# Minibinder mutations against a DUF3263 domain-containing protein

The target is a DUF3263 domain-containing protein from Actinomycetota.

Target sequence: MTPSDGQARRVITERHQAMLEFERNFWTFDEPKESLIRARFQCSADEYYAELNDLLESPEAMEHDPLVVRRLQRQRLRRRRERLDTGTDAQGGTQR

Starting binder sequence: PSNEDILQDLLLDLPDEFPKGSSGRKFREVAKKLLEKFPQFSPEEQEAVLKNPREIIRKLIKNAQ

Folding the sequences together gives this model.
């Protein structure tokens, strides 16, 4: 049995902490969310949401801010449900 | 999480009210003021707000006309 390294425990990164905090406070700024994303996270909105979607599955994110993570998961489920209920074709949007 | 955190989360989770155009700006202004005053509300008032924050915001927007 090998001794475990302290790095075996995953800690939420500063970038991921900032993403969760941004999801709490983006609405307080006058600029469009996508513009803020590009300026603060140095990525496109599509890249941001892909990274955020993966973050929502992270136990470390849930430990860090369960209120925000649970809200974002509910919103994602609600969006999926709305797509199914409208009968949008199977082509389905390509995004998340 | 505090009642204030719960309120903020509920406001962000409102499906049709988070916002576009001039309606969105008014919603944000009213929501910010509600969040600022909310800790000063009585427990009964806080509970009423948390029960239906959408309705509270709609009334506040209407009264600000």
């Amino acid at each position: 049995m090998t001794p475990s390294d302290g790095q075996a425990r995953r800690v939420i990164t500063e970038r991921h902490q900032a993403m969760l905090e941004f999801e709490r406070n983006f609405w307080t700024f006058d600029e469009p969310k996508e513009s803020l994303i590009r300026a603060r996270f140095q990525c496109s909105a599509d890249e941001y949401y892909a990274e955020l979607n993966d973050l929502l599955e992270s136990p470390e994110a849930m430990e860090h801010d369960p209120l925000v993570v649970r809200r974002l998961q509910r919103q994602r489920l609600r969006r999926r449900r709305e797509r199914l209920d409208t009968g949008t074709d199977a082509q389905g949007g390509t995004q998340r | 999480p505090s009642n204030e955190d719960i309120l903020q989360d509920l406001l962000l989770d409102l499906p049709d009210e988070f916002p576009k155009g001039s309606s969105g700006r008014k919603f944000r202004e009213v929501a910010k003021k509600l969040l600022e005053k909310f800790p000063q509300f009585s427990p009964e008032e806080q509970e009423a707000v948390l029960k239906n924050p959408r309705e509270i915001i709609r009334k506040l927007i209407k009264n600000a006309q």

All structures and effects here are computed predictions, not measurements.

1. The first mutant changes binder Phe18 to Val, Ala31 to Ile and Ala48 to Leu. Ala31, in helix 2, rests against target Trp27, while Phe18 in a loop and Ala48 in helix 3 have no consistent target contact. Computationally, the mutant binds less well than the starting design, which remains the incumbent. No reliable bound arrangement emerges. Isoleucine may crowd Trp27, or the other mutations may disturb the binder's fold, but the effects cannot be separated.

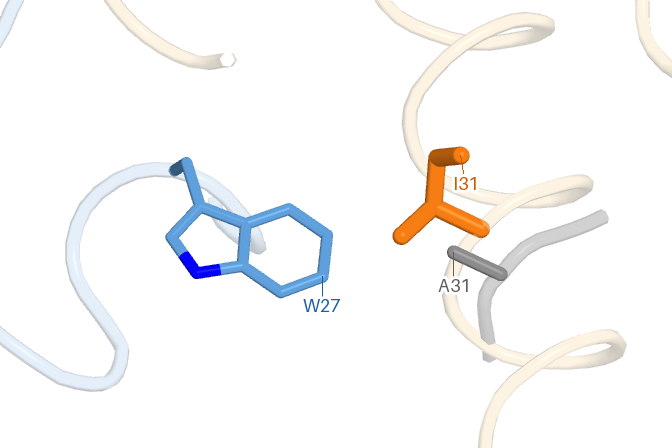
Binder Ala31 to Ile beside target Trp27, with the old side chain in gray, the new one in orange and the target in blue. Dashes in these pictures mark polar contacts in a single prediction; the description keeps to bonds found in a majority of the models.

2. Binder Ile6 to Phe, Arg28 to Lys and Leu35 to Phe come together. Ile6, in helix 1, grazes target Leu67. In helix 2, Arg28 and Leu35 both lie against target Trp27, and Arg28 also hydrogen bonds to its backbone. After these mutations, the binder is predicted to bind more loosely than the incumbent. Its placement is uncertain, so new contacts cannot be assigned. Lysine offers fewer hydrogen bond donors than arginine, which could matter here, although either phenylalanine might be responsible instead.

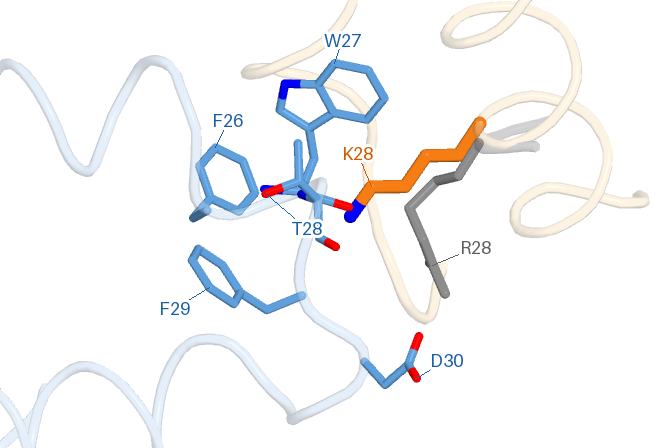
Binder Arg28 to Lys, overlaid on the earlier pose, with target Phe26, Trp27, Thr28, Phe29 and Asp30.

3. This mutant alters binder helix 1 with Gln8 to Arg, Asp9 to Ile and Leu12 to Lys. Gln8 lightly touches target Arg24 and Trp27, Asp9 forms salt bridges with target Arg71 and Arg74, and Leu12 nestles among target Arg24, Phe26, Trp27 and Arg71. The prediction is that the combination weakens binding. The complex has no dependable structure. Removing a negative charge and adding two positive ones probably suits this arginine-rich surface poorly, as would losing the hydrophobic leucine.

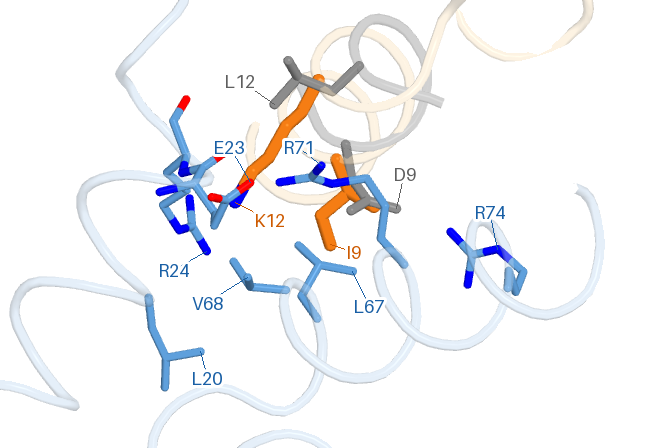
Binder Leu12 to Lys and Asp9 to Ile, overlaid on the earlier pose, with target residues including Arg24, Leu67, Arg71 and Arg74.

4. Binder Gln8 to Trp alone replaces the polar side chain that skims target Arg24 and Trp27. The mutant's affinity is estimated to be lower than the incumbent's. Where it sits on the target is unclear. A large, rigid indole may not fit in the space that a slender glutamine occupies next to the target's own tryptophan.

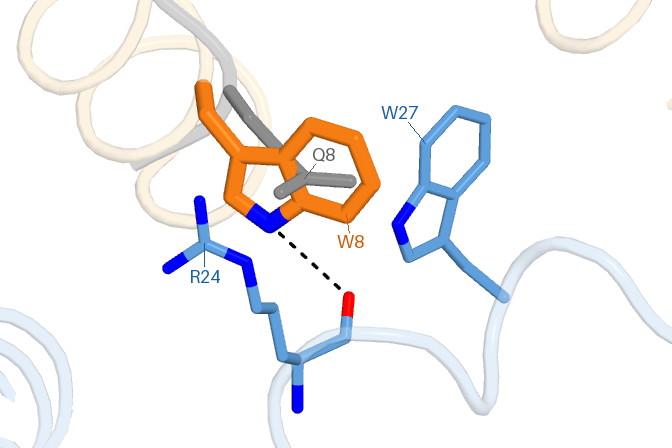
Binder Gln8 to Trp with target Arg24 and Trp27.

5. Binder Asp9 to Tyr changes a helix 1 residue that lies against target Leu67 and Arg71 and pairs its charge with Arg71 and Arg74. Given this mutation, binding is expected to diminish. No trustworthy complex is obtained. Neither tyrosine nor the isoleucine of mutant 3 can form salt bridges, which suggests that negative charge is worth more here than a larger packing surface.

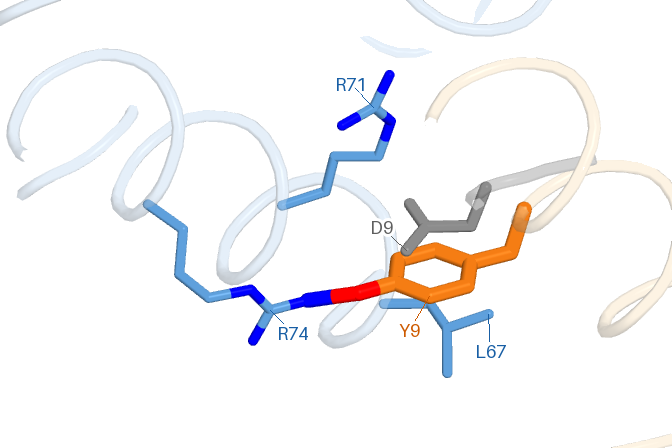
Binder Asp9 to Tyr with target Leu67, Arg71 and Arg74.

6. Binder Pro15 to Glu places an acid at a helix 1 position with no persistent target contact. Computationally, the binder carrying it compares unfavorably with the incumbent. Its bound position is unresolved, so contacts do not explain the result. Extra negative charge apparently does not help everywhere, even against a surface with many arginines.

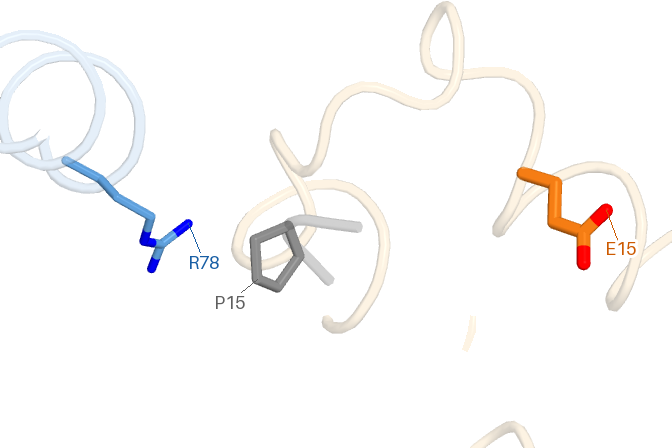
Binder Pro15 to Glu, overlaid on the earlier pose, with target Arg78.

7. This mutant combines binder Leu7 to Phe, Leu11 to Ile and Leu35 to Phe. The two helix 1 leucines make no regular contact with the target, while Leu35 meets target Trp27 from helix 2. After these mutations, the binder is predicted to bind tighter, and it becomes the incumbent with all three carried forward. Phe7 and Phe35 both press against Trp27, whereas Ile11 makes no lasting contact. Binder Gln8 also settles against Trp27, Pro15 reaches target Arg78 and Lys32 gains a salt bridge to target Asp30, though binder Asp13 loses its hydrogen bond to target Gln75. Fuller enclosure of the tryptophan plausibly explains the gain, but no single mutation can take the credit. Leu35 to Phe also appears in mutant 2, with different partners and the opposite outcome.

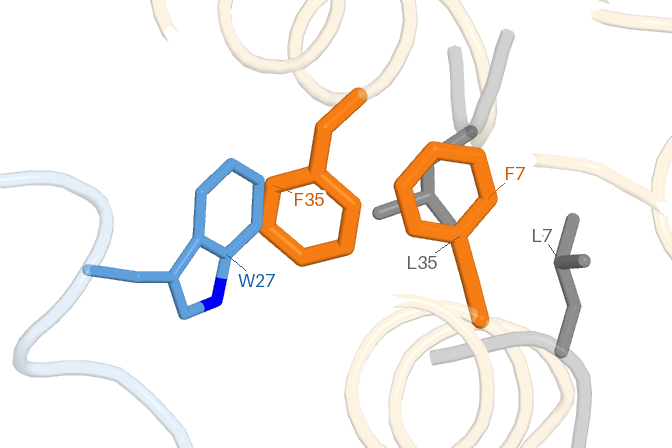
Binder Leu35 to Phe and Leu7 to Phe with target Trp27.

8. Binder Phe35 to Val exchanges the helix 2 ring that contacts target Trp27 for a small, branched side chain. The prediction is that this greatly weakens binding relative to the new incumbent. The mutant cannot be placed with confidence. Valine is probably too short to reach the tryptophan as leucine and phenylalanine do, and its branching near the backbone is less favorable in a helix.

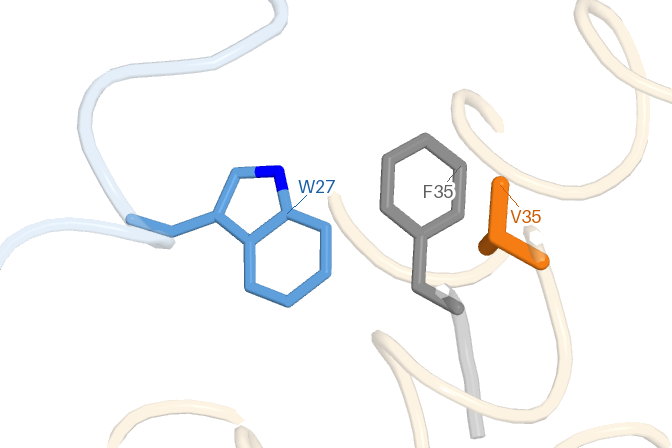
Binder Phe35 to Val with target Trp27.

9. Binder Asp16 to Ser removes a helix 1 charge that has no stable partner on the target. Affinity is estimated to be close to that of the incumbent, which keeps Asp16. Serine finds no partner either. Elsewhere, binder Arg28 gains a hydrogen bond to the backbone of target Trp27, and binder Pro15 parts from target Arg78. Position 16 seems to contribute little in this design.

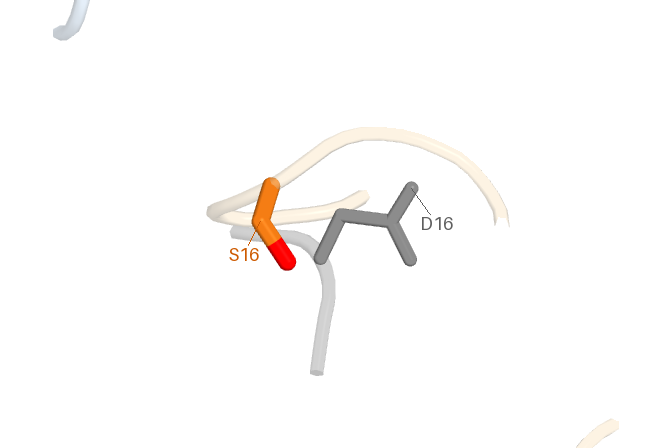
Binder Asp16 to Ser, with no target residue near enough to draw.

10. Binder Asp5 to Pro, Gln8 to Tyr and Phe35 to Tyr are made together. Asp5 touches target Arg24 and forms a salt bridge with it. Gln8 lies against target Arg24 and Trp27 and hydrogen bonds to the latter, which Phe35 also contacts. Given these mutations, binding is expected to be much diminished. No credible bound structure results. Proline cannot keep the salt bridge, tyrosine at position 8 may be too bulky, as tryptophan seems to be, and the hydroxyl at position 35 may lack a partner. Their separate shares are unknown.

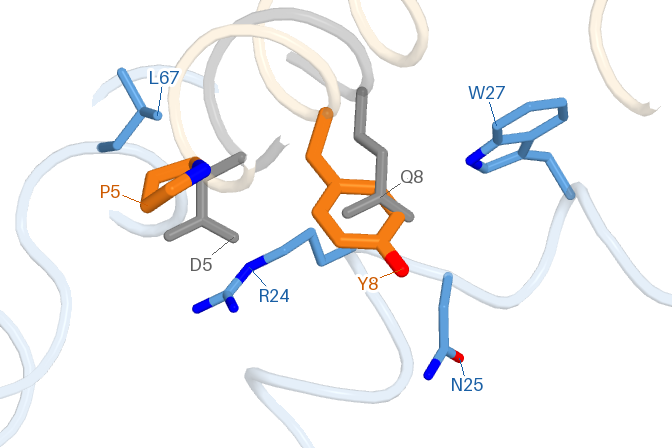
Binder Gln8 to Tyr and Asp5 to Pro, overlaid on the earlier pose, with target Arg24, Asn25, Trp27 and Leu67.

11. Binder Phe7 to Pro replaces a helix 1 ring that leans on target Trp27. Computationally, this mutant binds far less well than the incumbent. Its orientation on the target is undetermined. Besides removing the ring, proline lacks the backbone amide hydrogen that a helix uses for hydrogen bonding. It may therefore distort the stretch that presents binder Gln8, Asp9 and Leu12, so the result need not mean that the ring itself is essential.

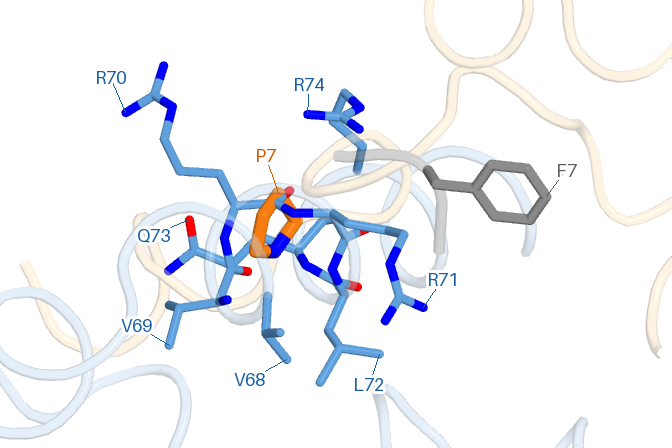
Binder Phe7 to Pro, overlaid on the earlier pose, with target residues Val68 through Arg74.

12. Binder Pro15 to Leu changes a helix 1 residue that, in the incumbent, rests on target Arg78. After this mutation, the binder is predicted to bind much tighter, and it becomes the incumbent. Leu15 joins the side chains around target Trp27. Binder Asp13 recovers its hydrogen bond to target Gln75, and binder Asp16 now touches Gln75 and forms a salt bridge with Arg78. In exchange, binder Asp5 loses its packing against target Arg24, and binder Lys32 its salt bridge to target Asp30. Leucine probably supplies a well-sized hydrophobic contact while letting this part of the helix present its acids better. Removing proline seems insufficient by itself, since glutamate does so in mutant 6, albeit in the starting design.

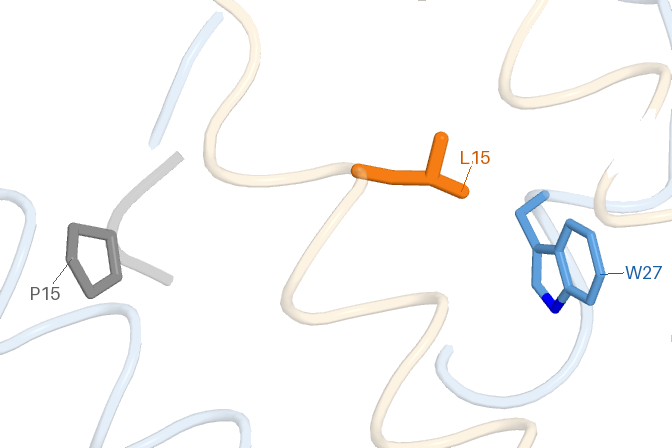
Binder Pro15 to Leu with target Trp27, the earlier binder overlaid on the mutant's pose.

13. Binder Leu15 to Phe puts an aromatic ring in place of the leucine touching target Trp27. The prediction is that this sharply weakens binding. Phe15 still contacts Trp27, and binder Glu17 now meets target Arg78. In helix 2, however, binder Arg28 loses a salt bridge to target Asp30, and Lys32 no longer lies against target Thr28. The larger, stiffer side chain may shift helix 2 on the target. Position 15 thus appears to depend on shape as well as hydrophobicity.

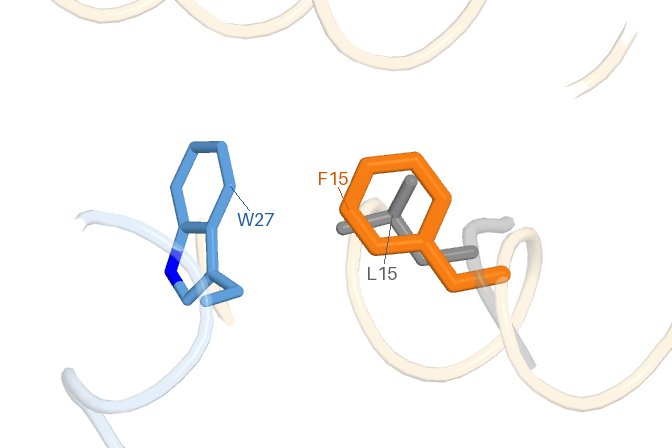
Binder Leu15 to Phe with target Trp27.

14. Binder Ser23 to Ala removes a hydroxyl from a loop residue with no sustained target contact. The mutant's estimated affinity is about the same as the incumbent's, and Ser23 stays. Alanine likewise makes no regular contact, and the rest of the interface is unchanged, so the hydroxyl is probably unimportant for binding.

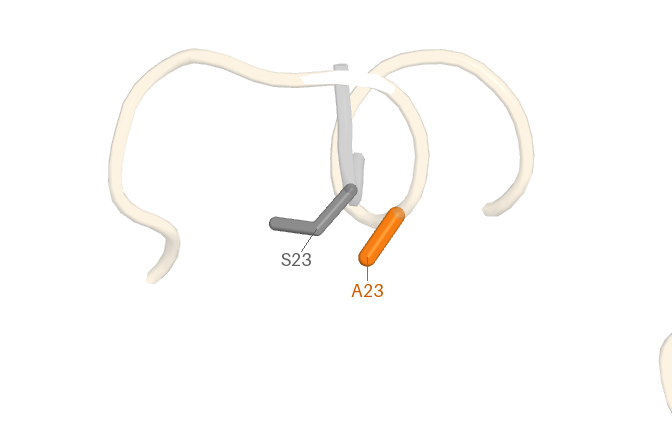
Binder Ser23 to Ala, with no target residue close enough to show.

15. Binder Leu12 to Pro changes the helix 1 residue that sits among target Arg24, Phe26, Trp27 and Arg71 and makes a backbone hydrogen bond to target Gln75. Given this mutation, weaker binding is expected. Proline keeps these contacts except the one with Arg24. Binder Gln8 trades its hydrogen bond to Trp27 for one made through the backbone, binder Asp9 loses its salt bridge to target Arg74, and binder Lys32 comes away from Trp27. Proline likely fills the site less completely and strains the helix, with effects that spread to other contacts.

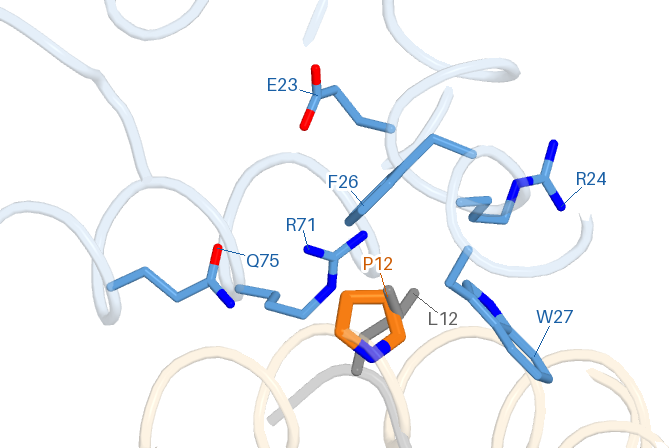
Binder Leu12 to Pro with target Glu23, Arg24, Phe26, Trp27, Arg71 and Gln75.

16. Binder Asp5 to Glu lengthens the helix 1 acid that pairs with target Arg24. Computationally, the mutant binds comparably to the incumbent, which retains Asp5. Glutamate forms the same salt bridge, and no other contact changes. The long, flexible arginine can presumably accommodate either acid.

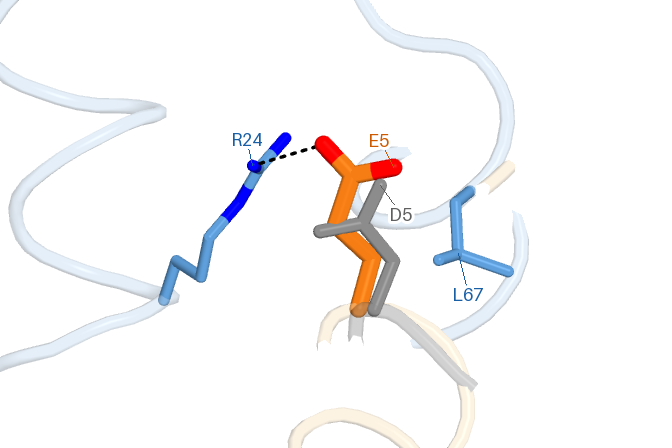
Binder Asp5 to Glu with target Arg24 and Leu67.

17. Binder Ala31 to Ile, on its own, enlarges a helix 2 residue that now only brushes target Trp27. After this mutation, the binder is predicted to bind far more loosely, and the incumbent stands. Ile31 does sit against Trp27, but binder Gln8 loses both its packing and its hydrogen bond there, and binder Arg28 loses its packing too. Isoleucine appears to win its own contact by displacing more useful ones, which may also contribute to the outcome of mutant 1.

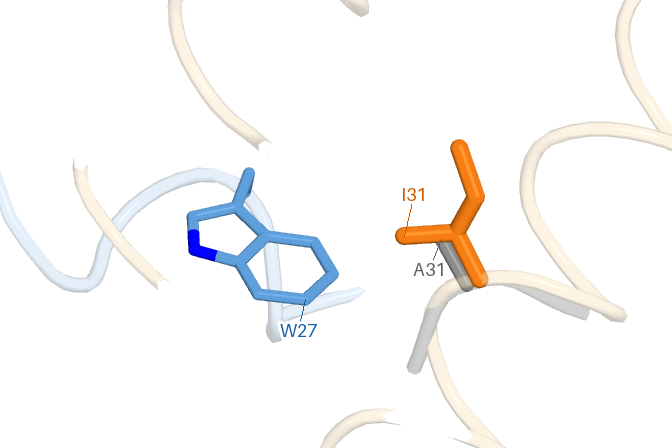
Binder Ala31 to Ile with target Trp27.

The best design overall is mutant 12, which carries Leu7 to Phe, Leu11 to Ile, Pro15 to Leu and Leu35 to Phe. Its interface is modelled with confidence, and it is predicted to bind far better than the starting design.

Final binder sequence: PSNEDIFQDLILDLLDEFPKGSSGRKFREVAKKLFEKFPQFSPEEQEAVLKNPREIIRKLIKNAQ

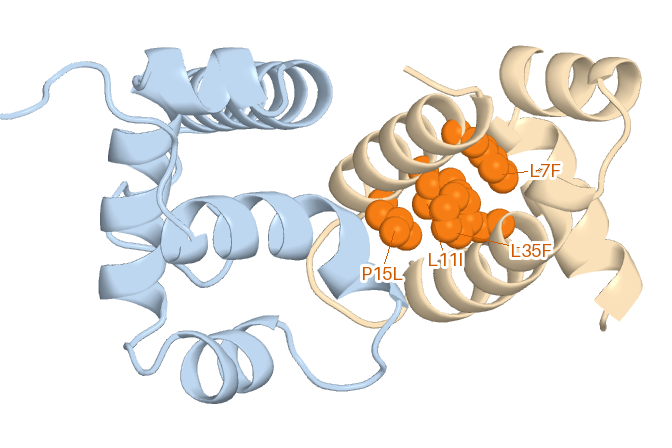
The whole final complex, with the target in pale blue, the binder in pale orange and side chains that differ from the start as orange spheres.

The predictions favor a binder that surrounds target Trp27 with closely fitted side chains from two helices. In the final design these are binder Gln8, Ile11, Leu12, Leu15, Arg28, Lys32 and Phe35. Binder Phe7 touches the tryptophan when introduced but is not among the final contacts. The favored choices are leucine at positions 12 and 15, a large hydrophobic residue at 35, a slim hydrogen-bonding side chain at 8 and a small one at 31.

Around this core, the predictions favor complementary charge. Acids on binder helix 1 face the target's arginines: Asp5 (or glutamate) pairs with Arg24, Asp9 with Arg71 and Arg74, Asp13 with Arg74 and Arg78, and Asp16 with Arg78 and Arg79. On helix 2, the binder's basic Arg28 and Lys32 hydrogen bond to the target backbone just around Thr28, and Arg28 also pairs with target Asp30. The changes to avoid in the binder are proline within helix 1, loss of the acid at 9, added bulk at 8 or 31, glutamate or phenylalanine at 15, and a short side chain at 35.